Student: The target is pyruvate carboxylase subunit B from Archaeoglobales, possibly just one domain of it: MPLKDELIDKLGRMFDELVDKNITYERIQWEVDNFVYPYIGSYLAEGKLSKEEGKEIFQFCEMKLKEIKERLKG

The starting binder is an antibody Fv: VH: EVQLQQSGPELVKPGASVKISCKASGYVYIVSVNNWVKQSPEKSLEWIGEMLPVLELVTYNQNFKAKATLTVDQSSSTAYMQLKSLTSEDSAVYYCARIEPSDSEYDTLSMNVWGTGTTVTVSS VL: DIQMTQSPASLSASVGATVTITCRTSENINNKLAWYQQRQGKSPQLLVYAASNLADGVPSRFSGSGSGTQYSLKINSLQSEDVARYYCQHYFNTPLTFGGGTQLEIK

The predicted pose of the binder on its target:
């Protein structure tokens, strides 16, 4: 499995678990910004992820964050 | 509260490898970061690297990239560090330490939980 | 790599005194600085993060200050249990680096 697909799978499970533990949207955003995005950025800079693969991962994360934000409003 | 229990002391021969474990117990945030630190009399404290367990992504200190391998077993909440091609310069106390987000503090980006330490002695 | 220059390397003071340990950095670390205490035979413990914030459970006689490239840890009303080795450490970027340490003794 390509690294990009593996990371998206792990991120999906991470988001599901955070929601199940009733972590607030604001805290989830903070953890993604401070722990997840820096590692993805480092892997992009080292060439372990292509620019296109990085874009897919960031788009997945932003989609999940938007989904979580709207779910917790409702 | 999170506690980090490390494996016991190791007495090993030059050229061998050793694998140190660091088991987390208590409540552990999903998005915590594992660190490994070497303490020696000559260089005091040296950061070896960090691991984000949720994604299994690592960043190494360049000085340790050929020496150390960081892994994690998520199901047992255990982090591992393997040190290879041991020499007397690798004799030290090795700590795992975690950056644990906290409900009481939003910006806790420092190593706020430390393991018990593992003494590695490489015989002459 | 960011060099951390910690001083003094050792110091001795009486119970009740006020002591100050300094940490200079080779470049601006934007207050991403921590202080650790390590008692003899024990693991390090976080005292201060973000240059000036006390970690949970740390006595208020400890305080951190500074900015840019110069930081300090101050211990007011020194107690006998404060005998330890103290380290500064930056977390501005990788690699994370530590100061050389300061050994504090009671005279």
């Amino acid at each position: 499995m390509p690294l990009k697909d593996e990371l998206i799978d792990k991120l999906g499970r991470m988001f599901d678990e955070l929601v199940d533990k009733n972590i607030t949207y604001e805290r989830i955003q903070w953890e993604v910004d401070n722990f997840v995005y820096p590692y993805i950025g480092s892997y992009l800079a080292e060439g372990k992820l292509s620019k296109e693969e990085g874009k897919e991962i960031f788009q997945f994360c932003e989609m999940k964050l938007k989904e979580i934000k709207e779910r917790l409003k409702g | 509260e999170v506690q980090l229990q490390q494996s016991g002391p190791e007495l090993v021969k030059p050229g061998a490898s050793v694998k140190i474990s660091c088991k987390a117990s208590g409540y552990v945030y999903i998005v915590s970061v594992n660190n490994w630190v070497k303490q020696s009399p000559e260089k005091s404290l040296e950061w070896i690297g960090e691991m984000l367990p949720v994604l299994e992504l690592v960043t190494y200190n360049q000085n340790f990239k050929a020496k150390a391998t960081l892994t994690v077993d998520q199901s047992s909440s255990t982090a591992y560090m393997q040190l290879k091609s041991l020499t007397s310069e690798d004799s030290a106390v090795y700590y795992c330490a975690r950056i644990e987000p906290s409900d009481s503090e939003y910006d806790t980006l420092s190593m706020n939980v430390w393991g018990t330490g593992t003494t590695v002695t490489v015989s002459s | 790599d960011i060099q951390m220059t910690q001083s003094p390397a050792s110091l001795s003071a009486s119970v009740g005194a006020t002591v100050t340990i300094t940490c200079r950095t080779s470049e601006n670390i934007n207050n991403k600085l921590a202080w650790y205490q390590q008692r003899q035979g024990k693991s390090p413990q976080l005292l201060v993060y973000a240059a000036s914030n006390l970690a949970d459970g740390v006595p208020s006689r400890f305080s951190g200050s500074g900015s840019g490239t110069q930081y300090s840890l101050k211990i007011n009303s020194l107690q006998s249990e404060d005998v330890a080795r103290y380290y500064c450490q930056h977390y501005f970027n990788t690699p994370l680096t530590f100061g050389g340490g300061t050994q504090l003794e009671i005279k």

Where do they meet?

Tutor: On a mostly helical surface. Every structure and outcome here reflects a computed view of the interface, not a laboratory measurement. Numbering is sequential along each chain; H: and L: mark the binder's heavy and light chains, and target residues have no prefix.

CDR-H1 lies against M14, E17, L18, E31 and F35. CDR-H2 covers L7, K10, L11, M14, F35, Y39 and Y43, while CDR-H3 reaches R27, W30 and F35. Each mutant is compared with the parent, the best design so far.

Student: How's binding affected by H:Y106T?

Tutor: Negatively, in the prediction. This CDR-H3 tyrosine brushes R27 and W30, whereas threonine grazes only W30. The ring's longer reach may be useful even where contact is light.

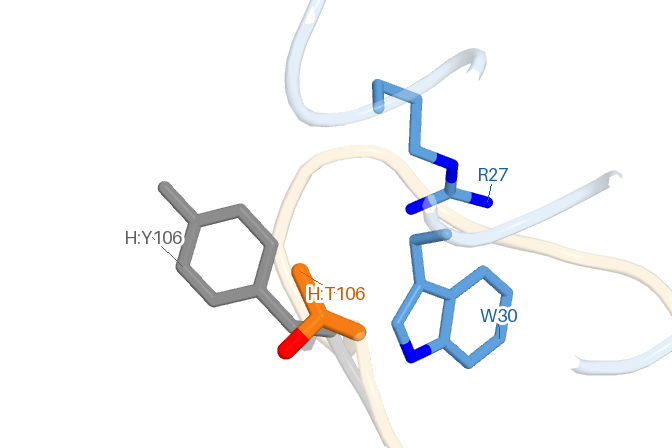
H:Y106T beside R27 and W30, with the old side chain gray, the new one orange and target residues blue. Throughout, dashed lines are the polar contacts of just the one model drawn; only those that persist from model to model count as bonds in the text.

Student: If we introduce H:V54M, should we expect the binder to improve?

Tutor: No, expect a decline. Both side chains rest on M14 from CDR-H2, but neighboring H:L55 loses its packing against L7. The longer methionine may nudge the loop without gaining a new partner.

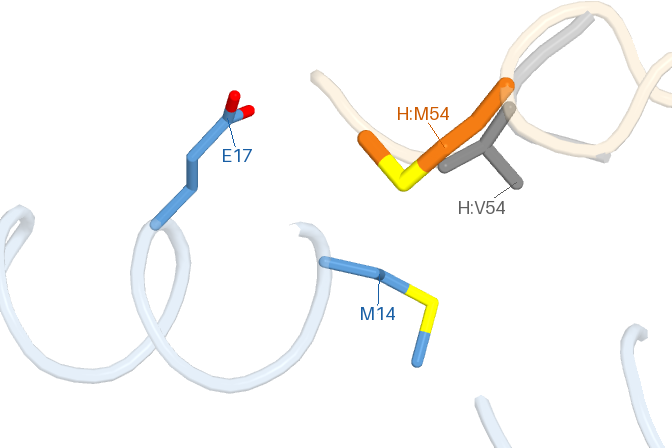
H:V54M with the target's M14 and E17.

Student: What's H:L55Y likely to do to binding?

Tutor: Likely diminish it greatly. The CDR-H2 leucine nestles against L7, K10 and L11; with tyrosine, the binder cannot be placed reliably. A bulky ring with a polar tip may fit this largely nonpolar patch poorly.

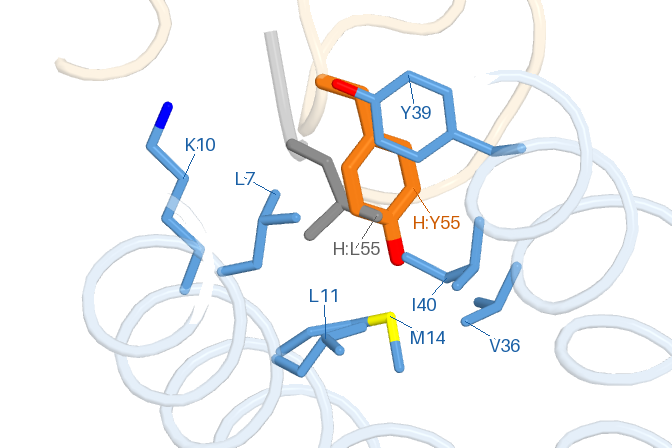
H:L55Y among target residues including L7, K10 and L11.

Student: Could H:V31G weaken the interaction with the target?

Tutor: Yes, it's predicted to. This CDR-H1 valine sits against M14, L18, E31 and F35, while glycine only skims E31 and F35. Removing the side chain probably leaves a hydrophobic gap and may loosen the loop.

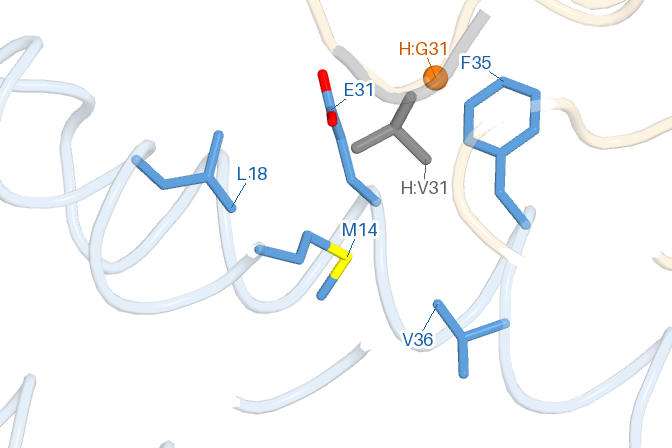
H:V31G near M14, L18, E31 and F35.

Student: How's binding affected by H:L52I?

Tutor: Very negatively, as modelled. Leucine in CDR-H2 lies on the rings of F35 and Y39, and the mutant has no dependable bound arrangement. Isoleucine is the same size but branches nearer the backbone, so shape seems to matter.

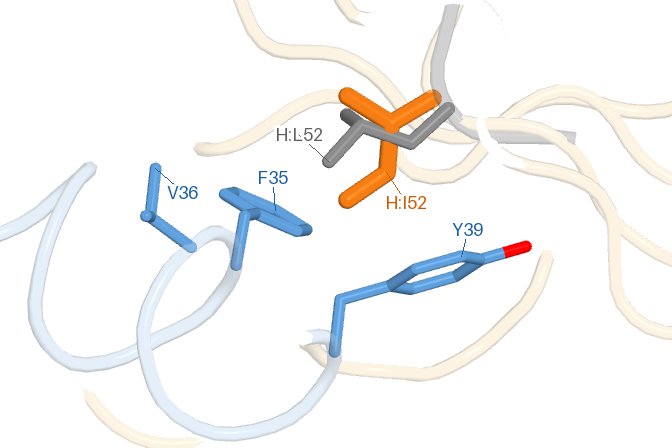
H:L52I beside F35, V36 and Y39.

Student: Should we expect an improvement from H:L55R?

Tutor: No, expect a steep decline. Leucine's fit against L7, K10 and L11 gives way to an uncertain placement. Arginine would plausibly bury a charge among nonpolar residues, close to the positive K10.

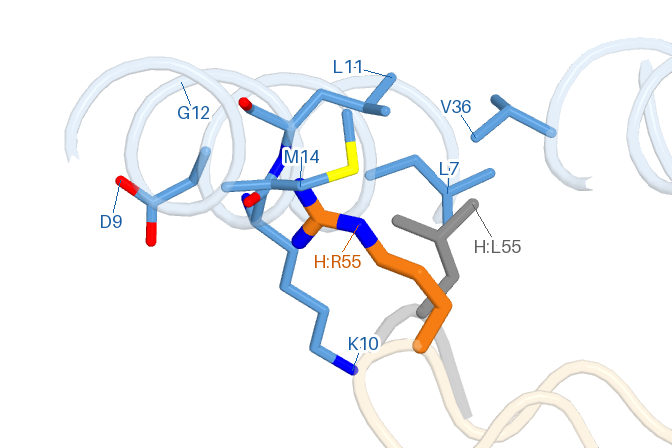
H:L55R laid onto the parent's pose, near L7, K10 and L11.

Student: What's H:D103Y likely to do to binding?

Tutor: Enhance it, according to the prediction, so this mutant becomes the parent. The CDR-H3 aspartate has no consistent target contact, whereas tyrosine brushes R27. Meanwhile, H:L55 loses its packing on L7. Aromatic rings can pair well with arginine, but these contacts hardly explain the gain.

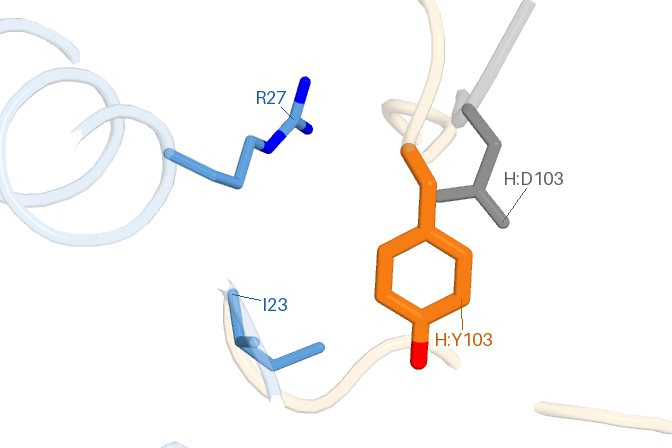
H:D103Y with the target's I23 and R27.

Student: Could H:L55V weaken the interaction?

Tutor: Yes, a severe weakening is expected. In this parent, leucine meets K10, L11 and V36; with valine, no trustworthy complex emerges. Valine is hydrophobic too, but perhaps too short to fill the space.

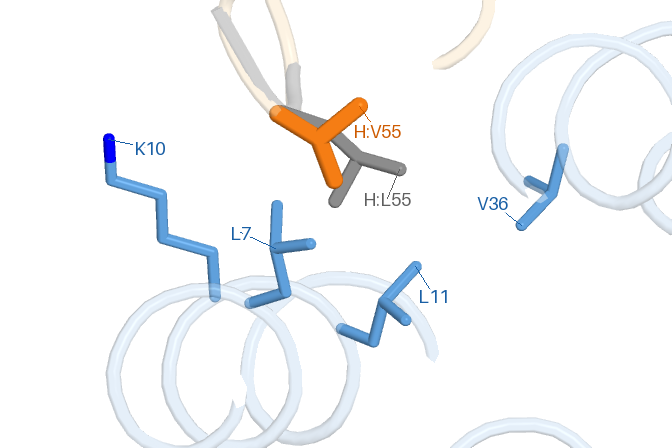
H:L55V amid L7, K10, L11 and V36.

Student: How's binding affected by H:L57Y?

Tutor: Predicted binding falls sharply. This CDR-H2 leucine contacts L7, Y39 and Y43. Tyrosine keeps Y39 and Y43, leaves L7, and reaches S42 and E46, hydrogen-bonding to the latter.

Elsewhere, H:L55 regains L7, and backbone hydrogen bonds link H:L55 to Y43 and H:P101 to R27. However, packing is lost between H:V31 and L18, H:E50 and Y39, and H:L55 and K10. The ring seems to shift the interface at a cost that new hydrogen bonds don't repay.

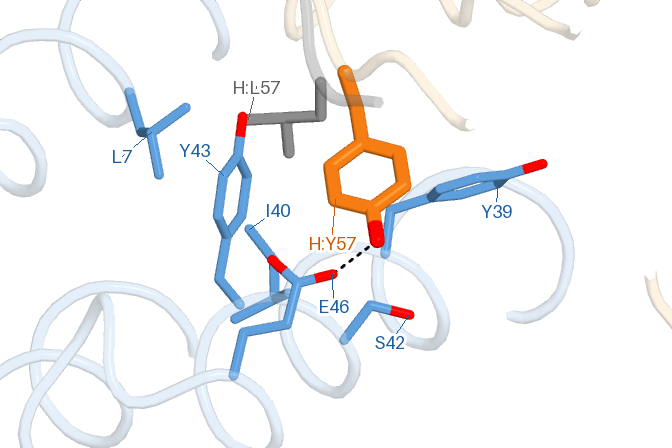
H:L57Y near L7, Y39, S42, Y43 and E46.

Student: If we introduce H:T108V, should the binder improve?

Tutor: Yes, improvement is expected, and the mutation joins H:D103Y in the parent. Either residue only grazes W30 from CDR-H3, so the contacts leave the gain unexplained. Exchanging a hydroxyl for a methyl may suit the tryptophan's surroundings.

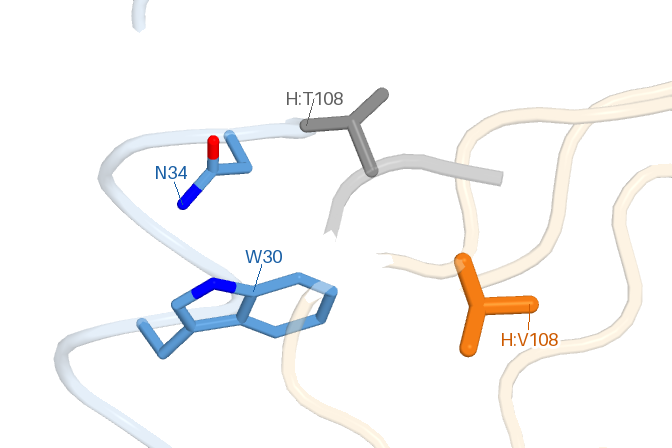
H:T108V beside W30 and N34.

Student: What's H:Y29L/H:L55M/H:Y106E likely to do to binding?

Tutor: Diminish it greatly, the prediction suggests. In the parent, H:Y29 in CDR-H1 has no stable partner, H:L55 meets K10 and L11, and H:Y106 now lies against R27 and W30, with a backbone hydrogen bond to W30. The mutant's position on the target is unresolved. Earlier results make H:L55 and H:Y106 suspects, but no single mutation can be blamed.

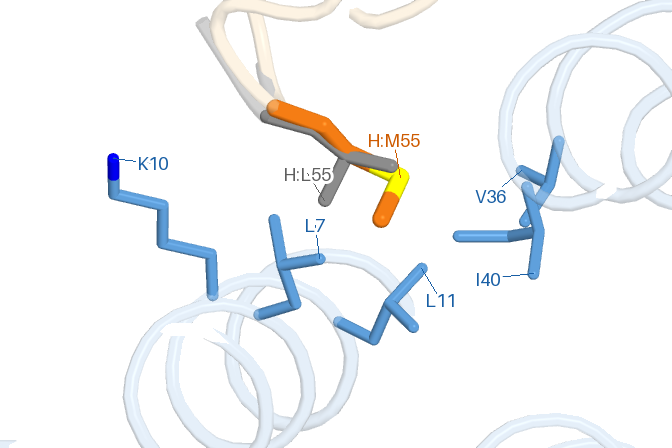
The H:L55M mutation near L7, K10, L11, V36 and I40.

Student: Could H:L52H/H:V58I/H:D107N weaken the interaction?

Tutor: Yes, the computed loss is large. Beforehand, H:L52 rests on F35 and Y39, H:V58 in CDR-H2 makes a backbone hydrogen bond to Y43, and H:D107 in CDR-H3 skims W30. Afterward, the arrangement is too uncertain to read. A polar histidine may disrupt leucine's packing, though the effects can't be separated.

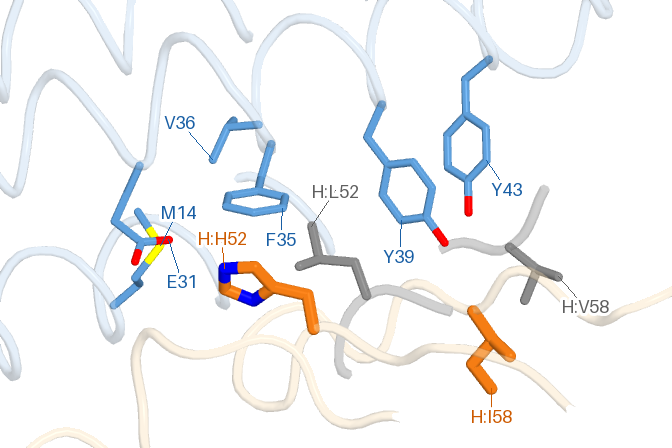
H:L52H and H:V58I with target residues including F35, Y39 and Y43.

Student: How's binding affected by H:Y29Q/H:V33I/H:L57M?

Tutor: Positively, in the prediction, and all three pass into the parent. H:Q29 lightly touches R27 and E31, where tyrosine has no lasting contact. In CDR-H1, H:I33 keeps valine's contact with F35 and adds Y39. H:M57 retains L7, Y39 and Y43 and adds I40. H:Y103 also settles against R27, while H:I99 leaves F35. Slightly longer nonpolar side chains may fill the space around Y39 better, but the credit belongs to the set.

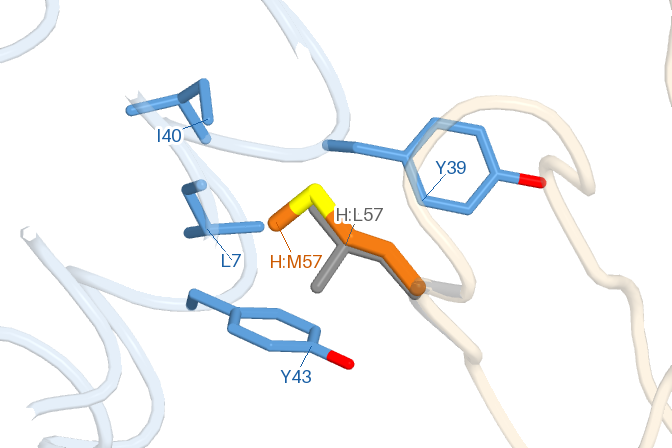
The H:L57M mutation among L7, Y39, I40 and Y43.

Student: Should we expect H:S102W to improve the binder?

Tutor: No, expect a decline. This CDR-H3 serine makes a backbone hydrogen bond to R27, which tryptophan merely brushes. H:Y103 and H:E105 also lose their backbone bonds to R27, and H:Y103 leaves I23. Although H:L55 gains V36 and H:L109 gains F35, the bulky ring probably distorts the loop's hold on the arginine.

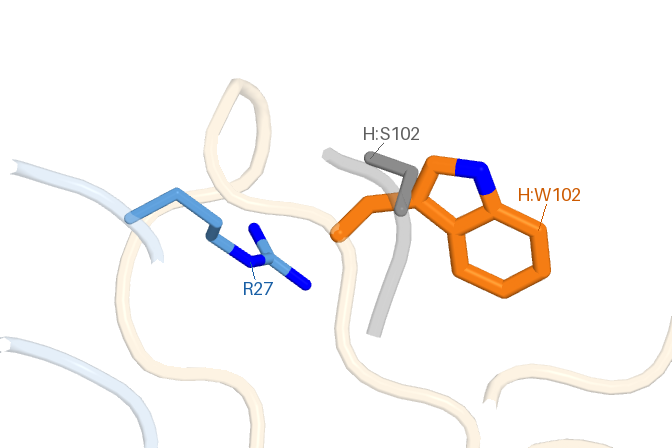
H:S102W next to the target's R27.

Student: What's H:Q29R likely to do to binding?

Tutor: A marked drop is predicted. Glutamine lightly touches R27 and E31, whereas arginine puts its positive charge close to R27. Repulsion is a reasonable explanation.

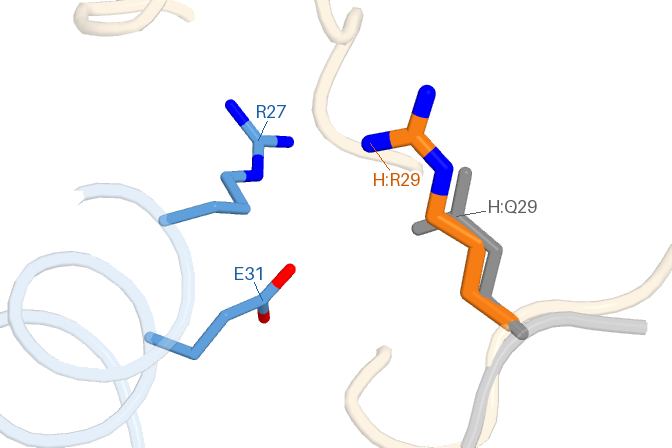
H:Q29R with R27 and E31.

Student: Could H:L55W weaken the interaction?

Tutor: Yes, it's expected to weaken it drastically. Leucine sits against K10 and L11, while the tryptophan mutant finds no convincing placement. Since smaller, larger and charged replacements all fare badly, this spot appears to need leucine's particular shape.

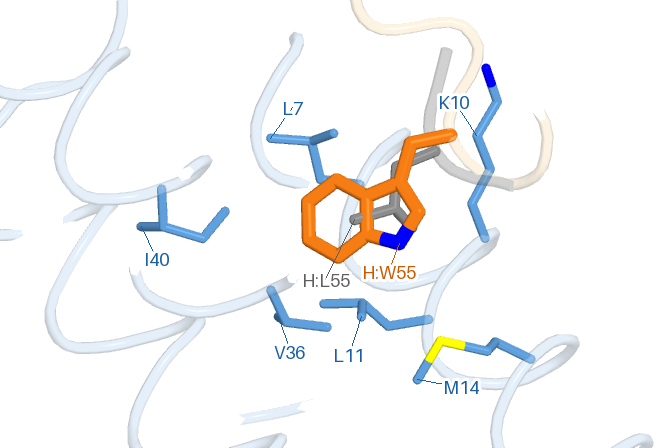
H:L55W near L7, K10, L11 and M14.

Student: Which design comes out best overall?

Tutor: The one carrying H:Y29Q/H:V33I/H:L57M/H:D103Y/H:T108V. It is predicted to be far better than the start, with a confidently modelled interface: VH: EVQLQQSGPELVKPGASVKISCKASGYVQIVSINNWVKQSPEKSLEWIGEMLPVLEMVTYNQNFKAKATLTVDQSSSTAYMQLKSLTSEDSAVYYCARIEPSYSEYDVLSMNVWGTGTTVTVSS VL: DIQMTQSPASLSASVGATVTITCRTSENINNKLAWYQQRQGKSPQLLVYAASNLADGVPSRFSGSGSGTQYSLKINSLQSEDVARYYCQHYFNTPLTFGGGTQLEIK

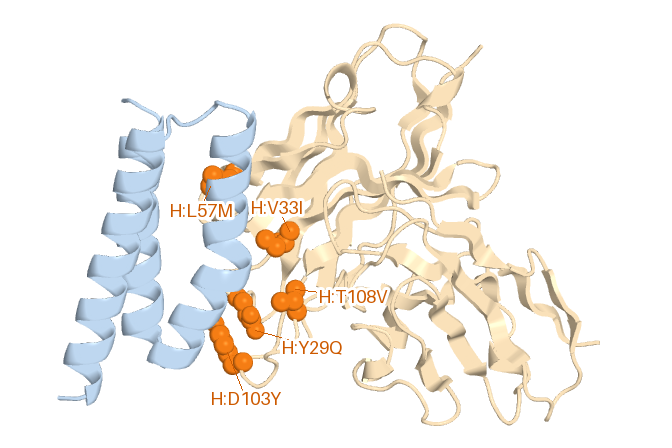
The whole final complex, with the target pale blue, the binder pale orange and side chains that differ from the start as orange spheres.

Student: So what does this target want from a binder?

Tutor: The predictions favor closely fitted nonpolar side chains on its helices: leucine at H:55 against K10 and L11, leucine at H:52 against Y39, and valines at H:31 and H:54 against M14. H:I33 and H:M57 around Y39 are favored as a set with the neutral H:Q29. Polar links accompany this core, with H:E50 hydrogen-bonded to Y39, H:V58 backbone-bonded to Y43 and H:E56 salt-bridged to K10, though no mutant isolates their value.

In CDR-H3, they favor a small serine at H:102 within the backbone network around R27, tyrosines at H:103 and H:106 along I23, R27 and W30, and valine at H:108, which ends up against N34.

They argue against replacing H:L52 or H:L55, stripping the side chain from H:31, lengthening H:54, putting large rings at H:57 or H:102, and bringing a positive charge near R27.